Shaping a minibinder for a MarR family regulator

The target is a MarR family transcriptional regulator from a Pseudomonadota bacterium, or possibly one domain of it: MKKELIILQIGRIRDKANRFLTGELARHNLKGIAPSHGDILWALFTYGDLPMKKLSEIINRDKSTVTTLVNKLIKSGYAKRRTHDSDNRSSIISLTEKGNALRKNIWEISMALQKKAHQGLTDEEMETLMRLLIKVHDNF

The starting binder has 84 residues: MEKTVEERLQDIQLLPLWAQDKDNPKLRELAKESFQELKEIYEENKDDEDVKKFVREAAELFEGLFRINQGEEYEEAKRLLKEV

Predicted complex (target, then binder):
Amino acid sequence: MKKELIILQIGRIRDKANRFLTGELARHNLKGIAPSHGDILWALFTYGDLPMKKLSEIINRDKSTVTTLVNKLIKSGYAKRRTHDSDNRSSIISLTEKGNALRKNIWEISMALQKKAHQGLTDEEMETLMRLLIKVHDNF
Amino acid sequence: MEKTVEERLQDIQLLPLWAQDKDNPKLRELAKESFQELKEIYEENKDDEDVKKFVREAAELFEGLFRINQGEEYEEAKRLLKEV
């Protein structure tokens, strides 16, 4: 039986998936969008305008990282920021018309990733793989 | 600005892909709410074959998501798949 380091292989799979997503973004001619924007865009599509703090909580990512990614969306014209009159830490993030138009592209790219990942696996094999990955996940 | 039925369905289908963090109760609650919305869309559009195809695909994703906990929503997702 061949021994492999499963954590190294999981990392390699993630790297390949990110390269696939980068290629799909390029194929859709989407500038200024990275694979790491997926959950941010999904949350804004789903909830509409959100305070930055609420956005970070919904996607469970640290606020400084989310701020950096949101700023990139703003620079590229997909999102905009407004501040409350109270001048607190709460800024509101919203999608522009250009940003809302991304919904179909992001949906298609997400489905293409799912299809690519399932390629060559039966439903039973995918269920087993997921169960085993959850066991590994839970060791940490 | 109000979302179209197509936009609602696309956002609903994306949710199981993003709501798999079992340690985040807000995402779990959102998944339950979005699944209820999926059922409402199905009930409102039983005669639209394009909507039914989308509902089946989304229900498969929700069935998989809820299988992790195998609770009430898991049984509801299985029932929806049989109906559609």

The site is mostly helical. The target offers aromatic surfaces at Trp42, Phe45, Tyr47 and Trp107, with charged residues such as Glu57, Arg103 and Glu127 around them. The binder lays its first helix across this site, and its second and third helices add contacts at the sides.

All structures and outcomes here are computed predictions that no experiment has checked. Each mutant is built on, and compared with, the best design so far, called the template. Replacements always refer to binder residues.

Q: How does Asp11→Leu + Leu14→Phe change affinity for the target?

A: It probably lowers it. In the template, the binder's Asp11 rests against the target's Phe45 and forms a salt bridge with its Arg103, while the binder's Leu14 leans on the target's Trp42. The mutant has no reliable pose. Lost charge or added bulk could be responsible, and this pair cannot separate them.

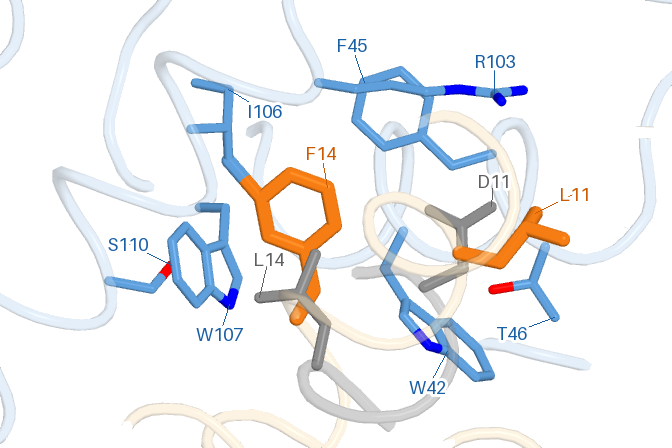
Asp11→Leu + Leu14→Phe near the target's Trp42, Phe45 and Arg103, with old side chains in gray, new ones in orange and target residues in blue. Here and below, any dashes link polar atoms that lie close in one sampled model; the discussion ignores those that don't recur across predictions.

Q: Would Asp11→Leu alone hurt binding?

A: Yes, predicted binding suffers, and again the binder cannot be placed with confidence. Leucine is close to aspartate in size and could suit the target's Phe45, but it has no charge to offer the target's Arg103. That suggests position 11 needs more than a hydrophobic contact.

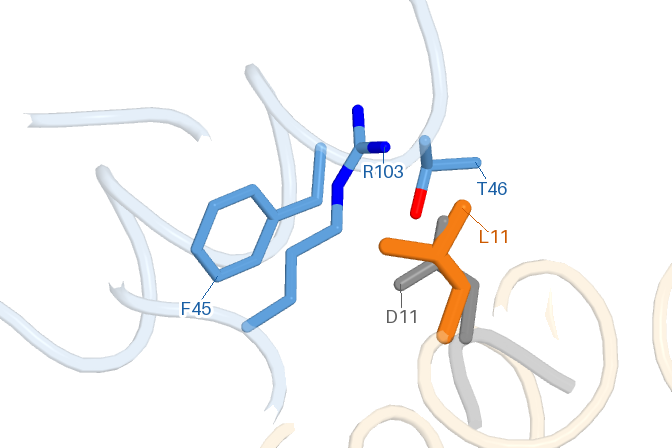
Asp11→Leu beside the target's Phe45, Thr46 and Arg103.

Q: What happens to predicted affinity with Lys3→Ser + Gln10→Asn?

A: It falls. The binder's Lys3 sits in a loop near the target's Arg103, so serine removes a possible repulsion. The binder's Gln10, in the first helix, lies against the target's Trp107, and asparagine has less reach. With no dependable pose, neither replacement can be singled out.

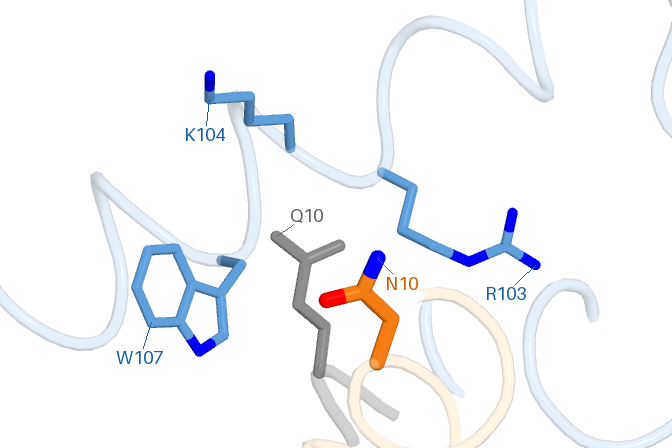
Gln10→Asn near the target's Arg103, Lys104 and Trp107, with the mutant laid onto the template's pose.

Q: Does the Gln10→Thr mutant hold onto the target as well as the template does?

A: No, it is predicted to hold on less well, and its position on the target is uncertain. Threonine is short and branches next to the backbone, so it plausibly cannot cover the target's Trp107 as glutamine does. It is also less at home in a helix.

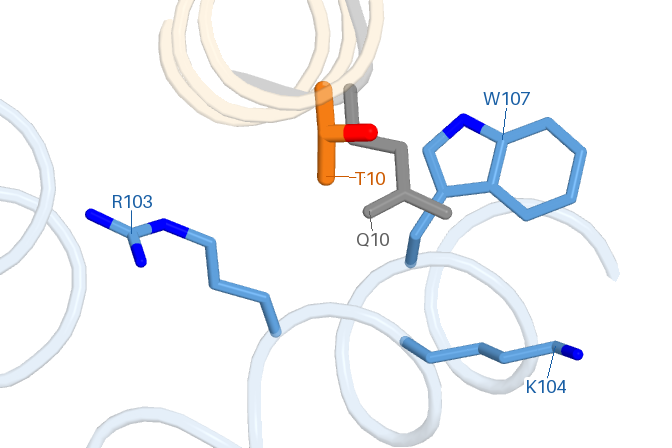
Gln10→Thr with the target's Arg103, Lys104 and Trp107.

Q: Is Asn24→His expected to enhance or reduce affinity?

A: It is expected to do neither. The binder's Asn24, in the loop after the first helix, only grazes the target's Glu57, Ile58 and Asn60. Histidine settles against that Asn60, but elsewhere the binder loses its Glu7 salt bridge to the target's Arg103 and some packing on the target's Trp42 and Tyr47. The changes may cancel, and the template keeps asparagine.

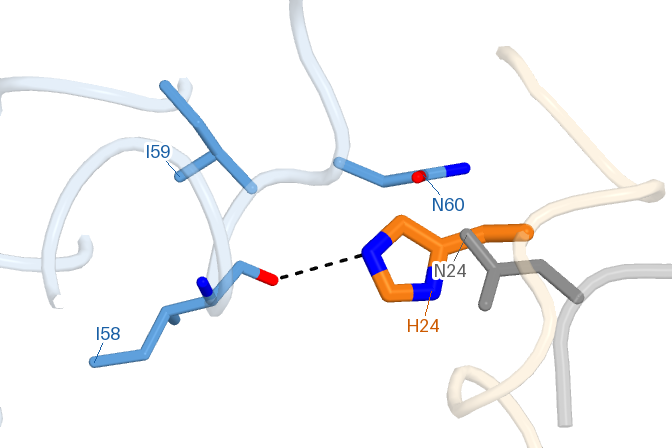
Asn24→His beside the target's Ile58, Ile59 and Asn60, with the template laid onto the mutant's pose.

Q: Does Leu30→Phe weaken or strengthen binding?

A: It weakens predicted binding. From the second helix, the binder's Leu30 nestles against the target's Trp42 and Tyr47. Another aromatic ring might seem a natural partner, but the mutant finds no convincing pose. The larger, stiffer side chain may fit this space poorly.

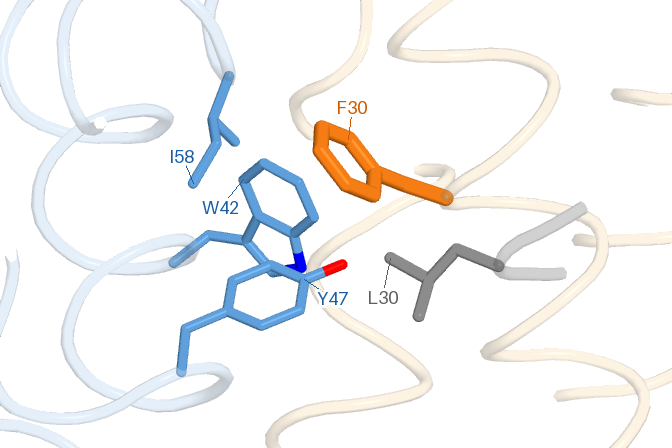
Leu30→Phe among the target's Trp42, Tyr47 and Ile58.

Q: How does Lys26→Asp change affinity?

A: It probably lowers it. The binder's Lys26, also in the second helix, forms a salt bridge with the target's Glu57. The mutant's placement is unreliable, but reversing the charge would be expected to turn that attraction into repulsion.

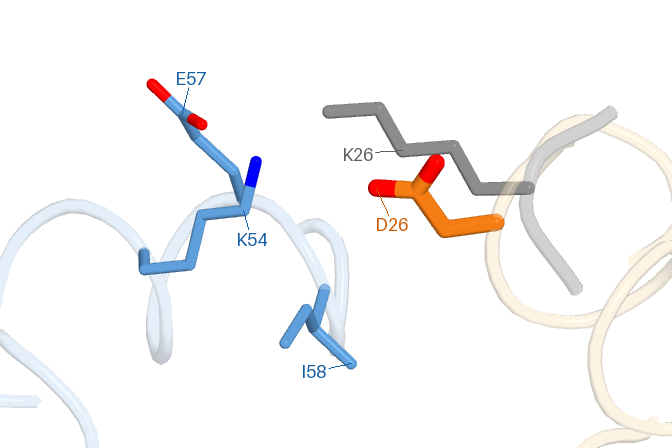
Lys26→Asp near the target's Lys54, Glu57 and Ile58.

Q: Would Gln10→Met hurt binding?

A: No, it is predicted to help a great deal. Where glutamine packs only against the target's Trp107, methionine also lies along the target's Arg103 and Lys104. Those residues have charged tips but greasy stems, and a long, flexible, nonpolar side chain likely fits between the stems and the tryptophan ring. Met10 joins the template.

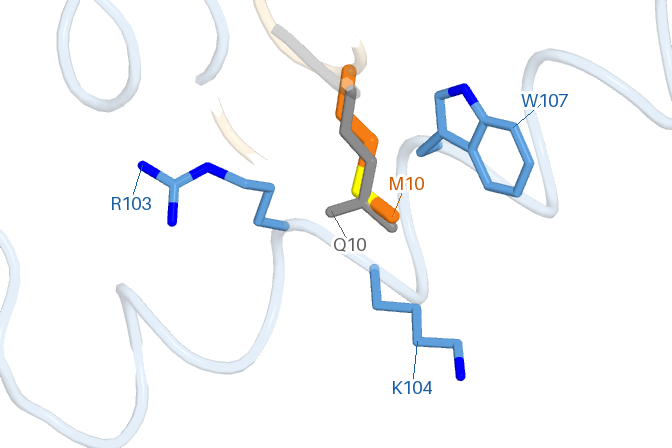
Gln10→Met with the target's Arg103, Lys104 and Trp107.

Q: What happens to predicted affinity with Glu57→Asp?

A: It holds steady. This is the binder's own Glu57, in the third helix, and neither side chain makes a lasting contact with the target. Shortening it while keeping its charge leaves little for the target to notice. The template stays as it is.

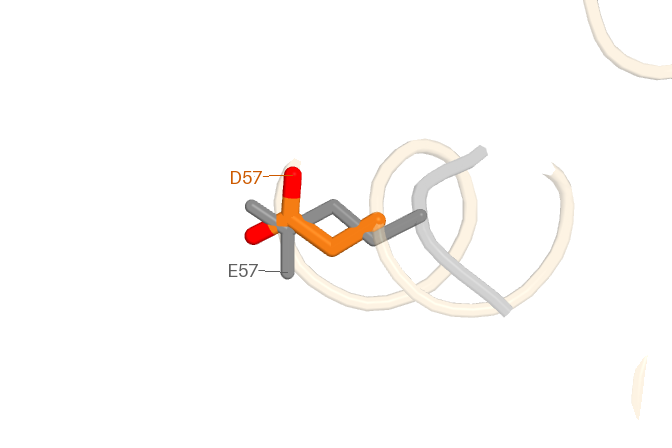
Glu57→Asp on the binder, with no target residue close enough to be drawn.

Q: Does the Asp11→Thr + Leu30→Ile mutant hold on as well as the template?

A: No, its predicted grip is weaker. The binder's Thr11 touches the target's Phe45 and Thr46, but it trades the salt bridge with the target's Arg103 for a hydrogen bond and loses a backbone hydrogen bond with the target's Trp42. The binder's Ile30 reaches the target's Trp42 and Ile58 as well as Tyr47, which leucine already touches. The missing charge is a plausible cause, consistent with Asp11→Leu, though isoleucine may share the blame.

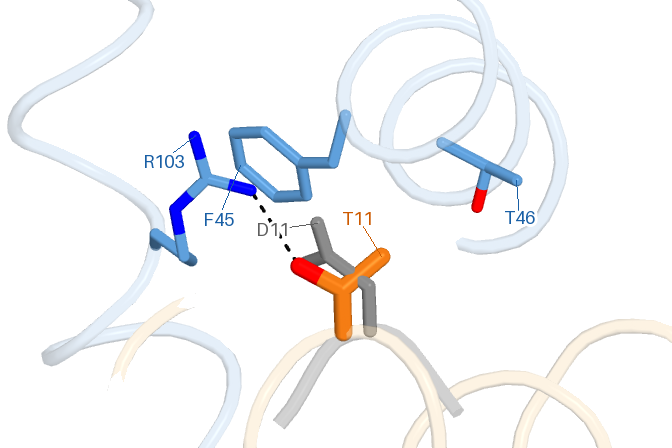
Asp11→Thr beside the target's Phe45, Thr46 and Arg103.

Q: Is Arg67→Asn expected to enhance or reduce affinity?

A: Neither, by prediction. The binder's Arg67, in the third helix, packs against the target's Glu127 and forms a salt bridge with it, whereas asparagine hardly reaches it. This bridge seems to contribute little, perhaps because water competes well for charges at the edge of an interface. Arginine remains in the template.

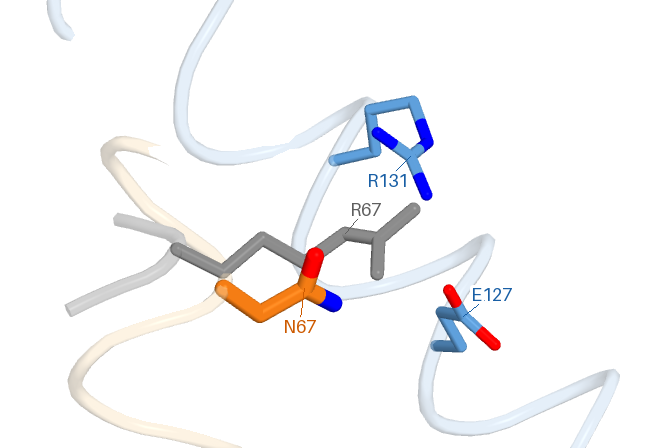
Arg67→Asn near the target's Glu127 and Arg131.

Q: Does Met10→Gly weaken or strengthen binding?

A: It sharply weakens predicted binding, leaving no trustworthy pose. Glycine has no side chain to fill the space against the target's Arg103, Lys104 and Trp107, and it tends to loosen helices. Both effects probably count.

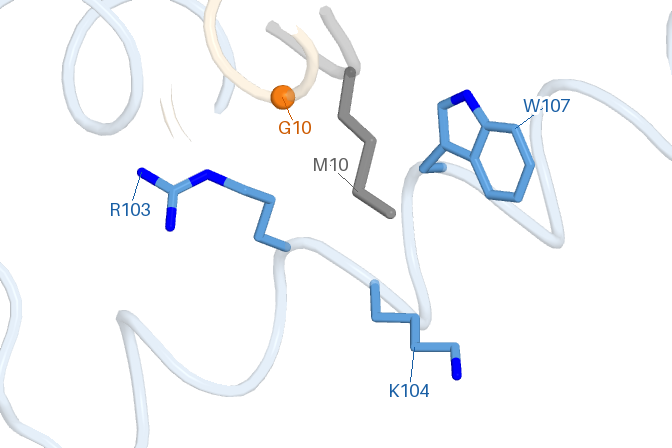
Met10→Gly near the target's Arg103, Lys104 and Trp107, with the mutant laid onto the template's pose.

Q: How does Leu14→Trp + Lys22→Ser change affinity?

A: It probably lowers it a great deal. The binder's Leu14 sits against the target's Trp42 and Phe45, where tryptophan may be too large. The binder's Lys22, in the loop, touches the target's His137 and pairs with its Asp138, a salt bridge serine cannot make. The mutant has no secure pose, and either replacement could explain the drop.

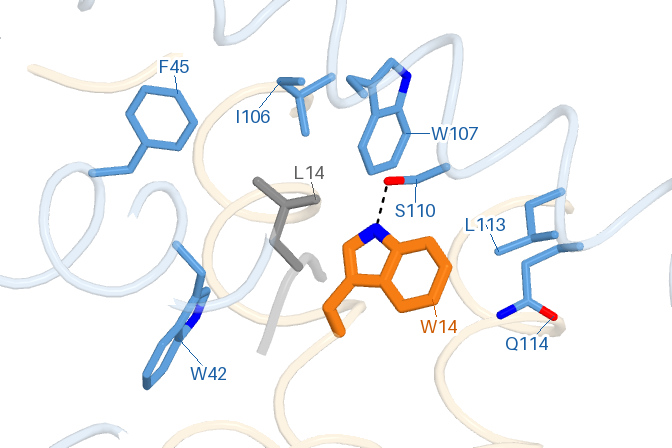
Leu14→Trp among the target's Trp42, Phe45, Ile106 and Trp107.

Q: Would Lys22→Arg hurt binding?

A: No, it is predicted to help. Arginine keeps the salt bridge with the target's Asp138 and the contact with its His137, and adds packing on its Ile134. The longer side chain with its broad, flat tip likely covers more surface while preserving the charge. Arg22 joins Met10 in the template.

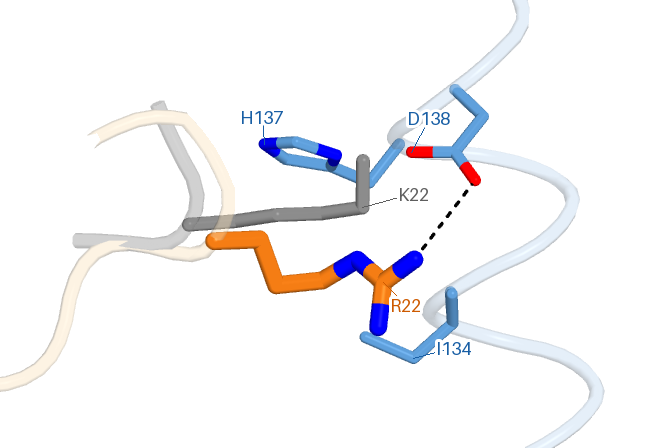
Lys22→Arg with the target's Ile134, His137 and Asp138.

Q: What happens to predicted affinity with Met10→Phe + Arg67→Lys?

A: It falls steeply. The binder's Phe10 still meets the target's Lys104 and Trp107 but loses its Arg103. The binder's Lys67 keeps the salt bridge with the target's Glu127, without the packing. Elsewhere, contacts shift, and the binder's Phe54 leaves the target's Trp107. Since position 67 tolerates asparagine, the rigid ring at position 10 is the likelier culprit, although it is not tested alone.

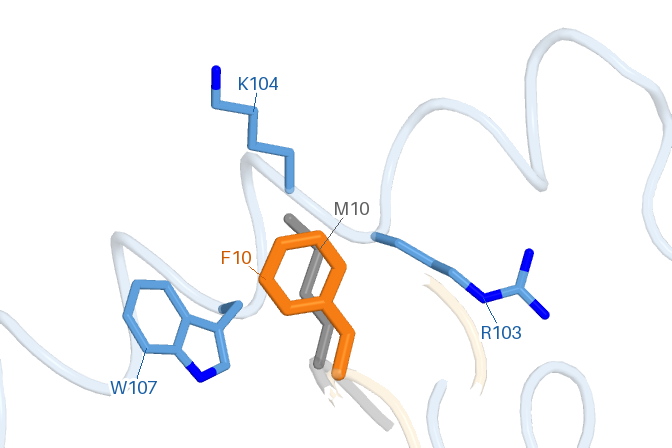
Met10→Phe with the target's Arg103, Lys104 and Trp107.

Q: Does the Leu14→Ile mutant hold on as well as the template?

A: No, it is predicted to hold on less well. Isoleucine keeps leucine's contacts with the target's Trp42, Phe45 and Ile106 and even adds its Trp107, so the local contacts do not explain the result. Farther away, alongside some gains, the binder's Arg22 loses its salt bridge with the target's Asp138. Branching near the backbone may nudge the whole helix.

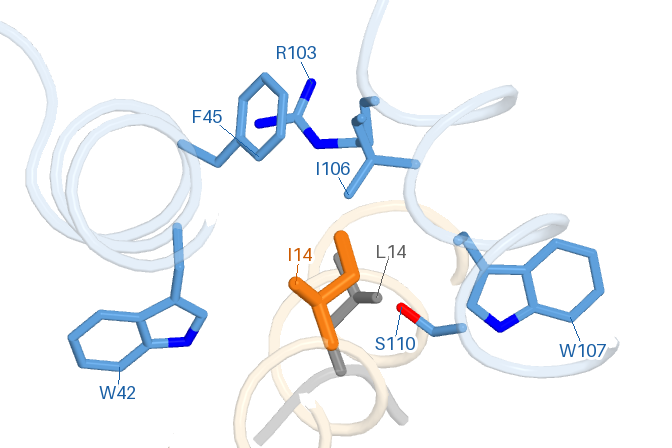
Leu14→Ile among the target's Trp42, Phe45, Ile106 and Trp107.

Q: Is Asp21→Gln + Ser34→Val expected to enhance or reduce affinity?

A: It is expected to enhance it. At the end of the first helix, the binder's Asp21 just brushes the target's Asn60. Gln21 instead packs on the target's Leu21 and makes a backbone hydrogen bond with its Arg14. In the second helix, the binder's Ser34 has no stable contact, and Val34 skims the target's Trp42.

The binder's Gln20 also gains a hydrogen bond to the target's Gln114, and the binder's Arg22 moves against the target's Arg61 despite their like charges, while some other packing is lost. A longer, neutral residue at position 21 may help the helix settle, but the credit belongs to the pair. Both enter the template.

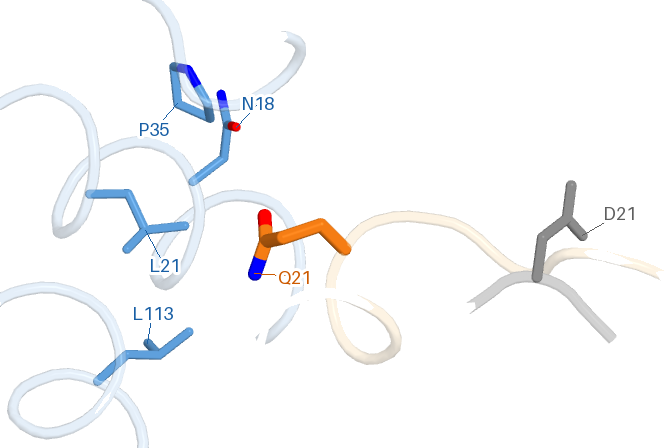
Asp21→Gln near the target's Asn18, Leu21, Pro35 and Leu113, with the previous template laid onto the mutant's pose.

Q: Does Gln13→Phe weaken or strengthen binding?

A: It greatly weakens predicted binding. The binder's Gln13, in the first helix, hydrogen bonds to the target's Trp107. Phenylalanine cannot, and rests on the target's Met111 instead. Nearby, the binder's Met10 loses the target's Lys104, its Leu17 loses the target's Met111, and its Gln20 loses the bond to the target's Gln114. The ring appears to remove a polar anchor and disturb its neighbors too.

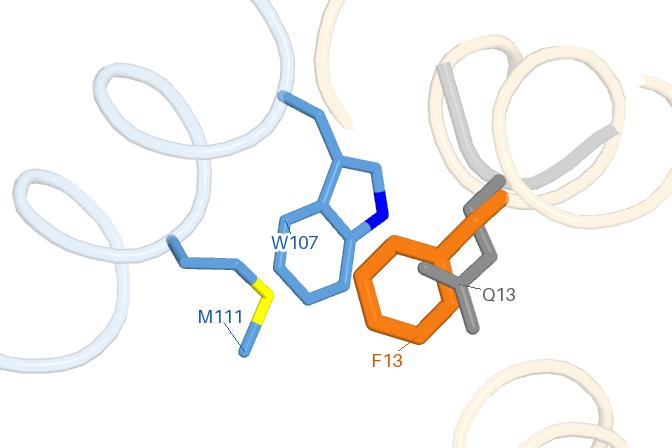
Gln13→Phe beside the target's Trp107 and Met111.

Q: How does Trp18→Phe + Gln70→Lys change affinity?

A: It probably lowers it. The binder's Trp18, in the first helix, lies over the target's Gly38, whose lack of a side chain leaves room for a large ring. Phenylalanine keeps that contact and adds the target's Trp42 and Ile106, but the binder's Gln21 loses its backbone hydrogen bond with the target's Arg14. Loop position 70 stays clear of the target with either residue. That points tentatively to the smaller ring seating the helix differently.

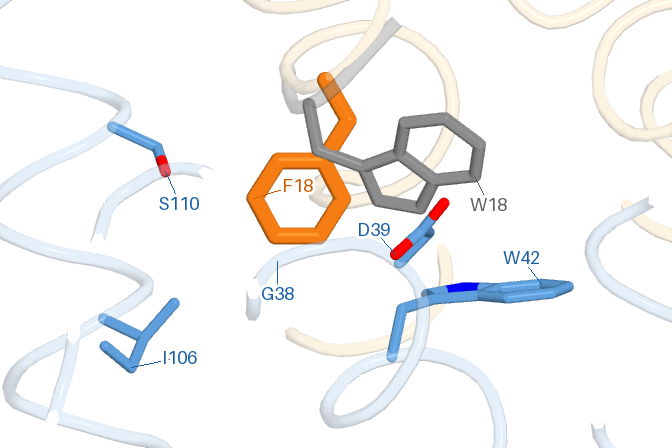
Trp18→Phe near the target's Gly38, Asp39, Trp42 and Ile106.

The best design overall carries Gln10→Met + Asp21→Gln + Lys22→Arg + Ser34→Val. It has a confidently modelled interface and is predicted to bind far better than the starting binder.

Its sequence is: MEKTVEERLMDIQLLPLWAQQRDNPKLRELAKEVFQELKEIYEENKDDEDVKKFVREAAELFEGLFRINQGEEYEEAKRLLKEV

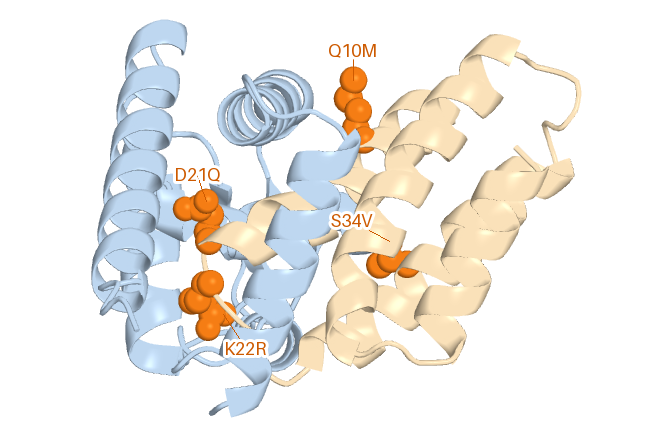
The final complex, with the target in pale blue, the binder in pale orange and the side chains that differ from the start as orange spheres.

The predictions favor a binder whose first helix carries the interface. Position 10 does best with long, flexible, nonpolar methionine against the target's Arg103, Lys104 and Trp107. Position 11 favors an acid for the target's Arg103, and position 13 a polar partner for the target's Trp107. Leucine is the preferred shape at position 14, near the target's Phe45 and Ile106, and tryptophan is the safer choice at position 18, over the target's Gly38.

Beyond that core, the predictions favor Gln21 together with Val34, lysine at position 26 near the target's Glu57, and leucine at position 30 on the target's Trp42. Arginine is favored at position 22, though its partner is less certain: in the final model it pairs with the target's Asp39 rather than Asp138. Binder positions 24, 57 and 67 tolerate the replacements tried.

The predictions argue against shortening position 10, removing the charge at 11, branching near the backbone at 14 or reversing the charge at 26. They also discourage answering this aromatic site with more rings: phenylalanine fares poorly at 13 and 30, as does every paired mutant with a ring at 10 or 14.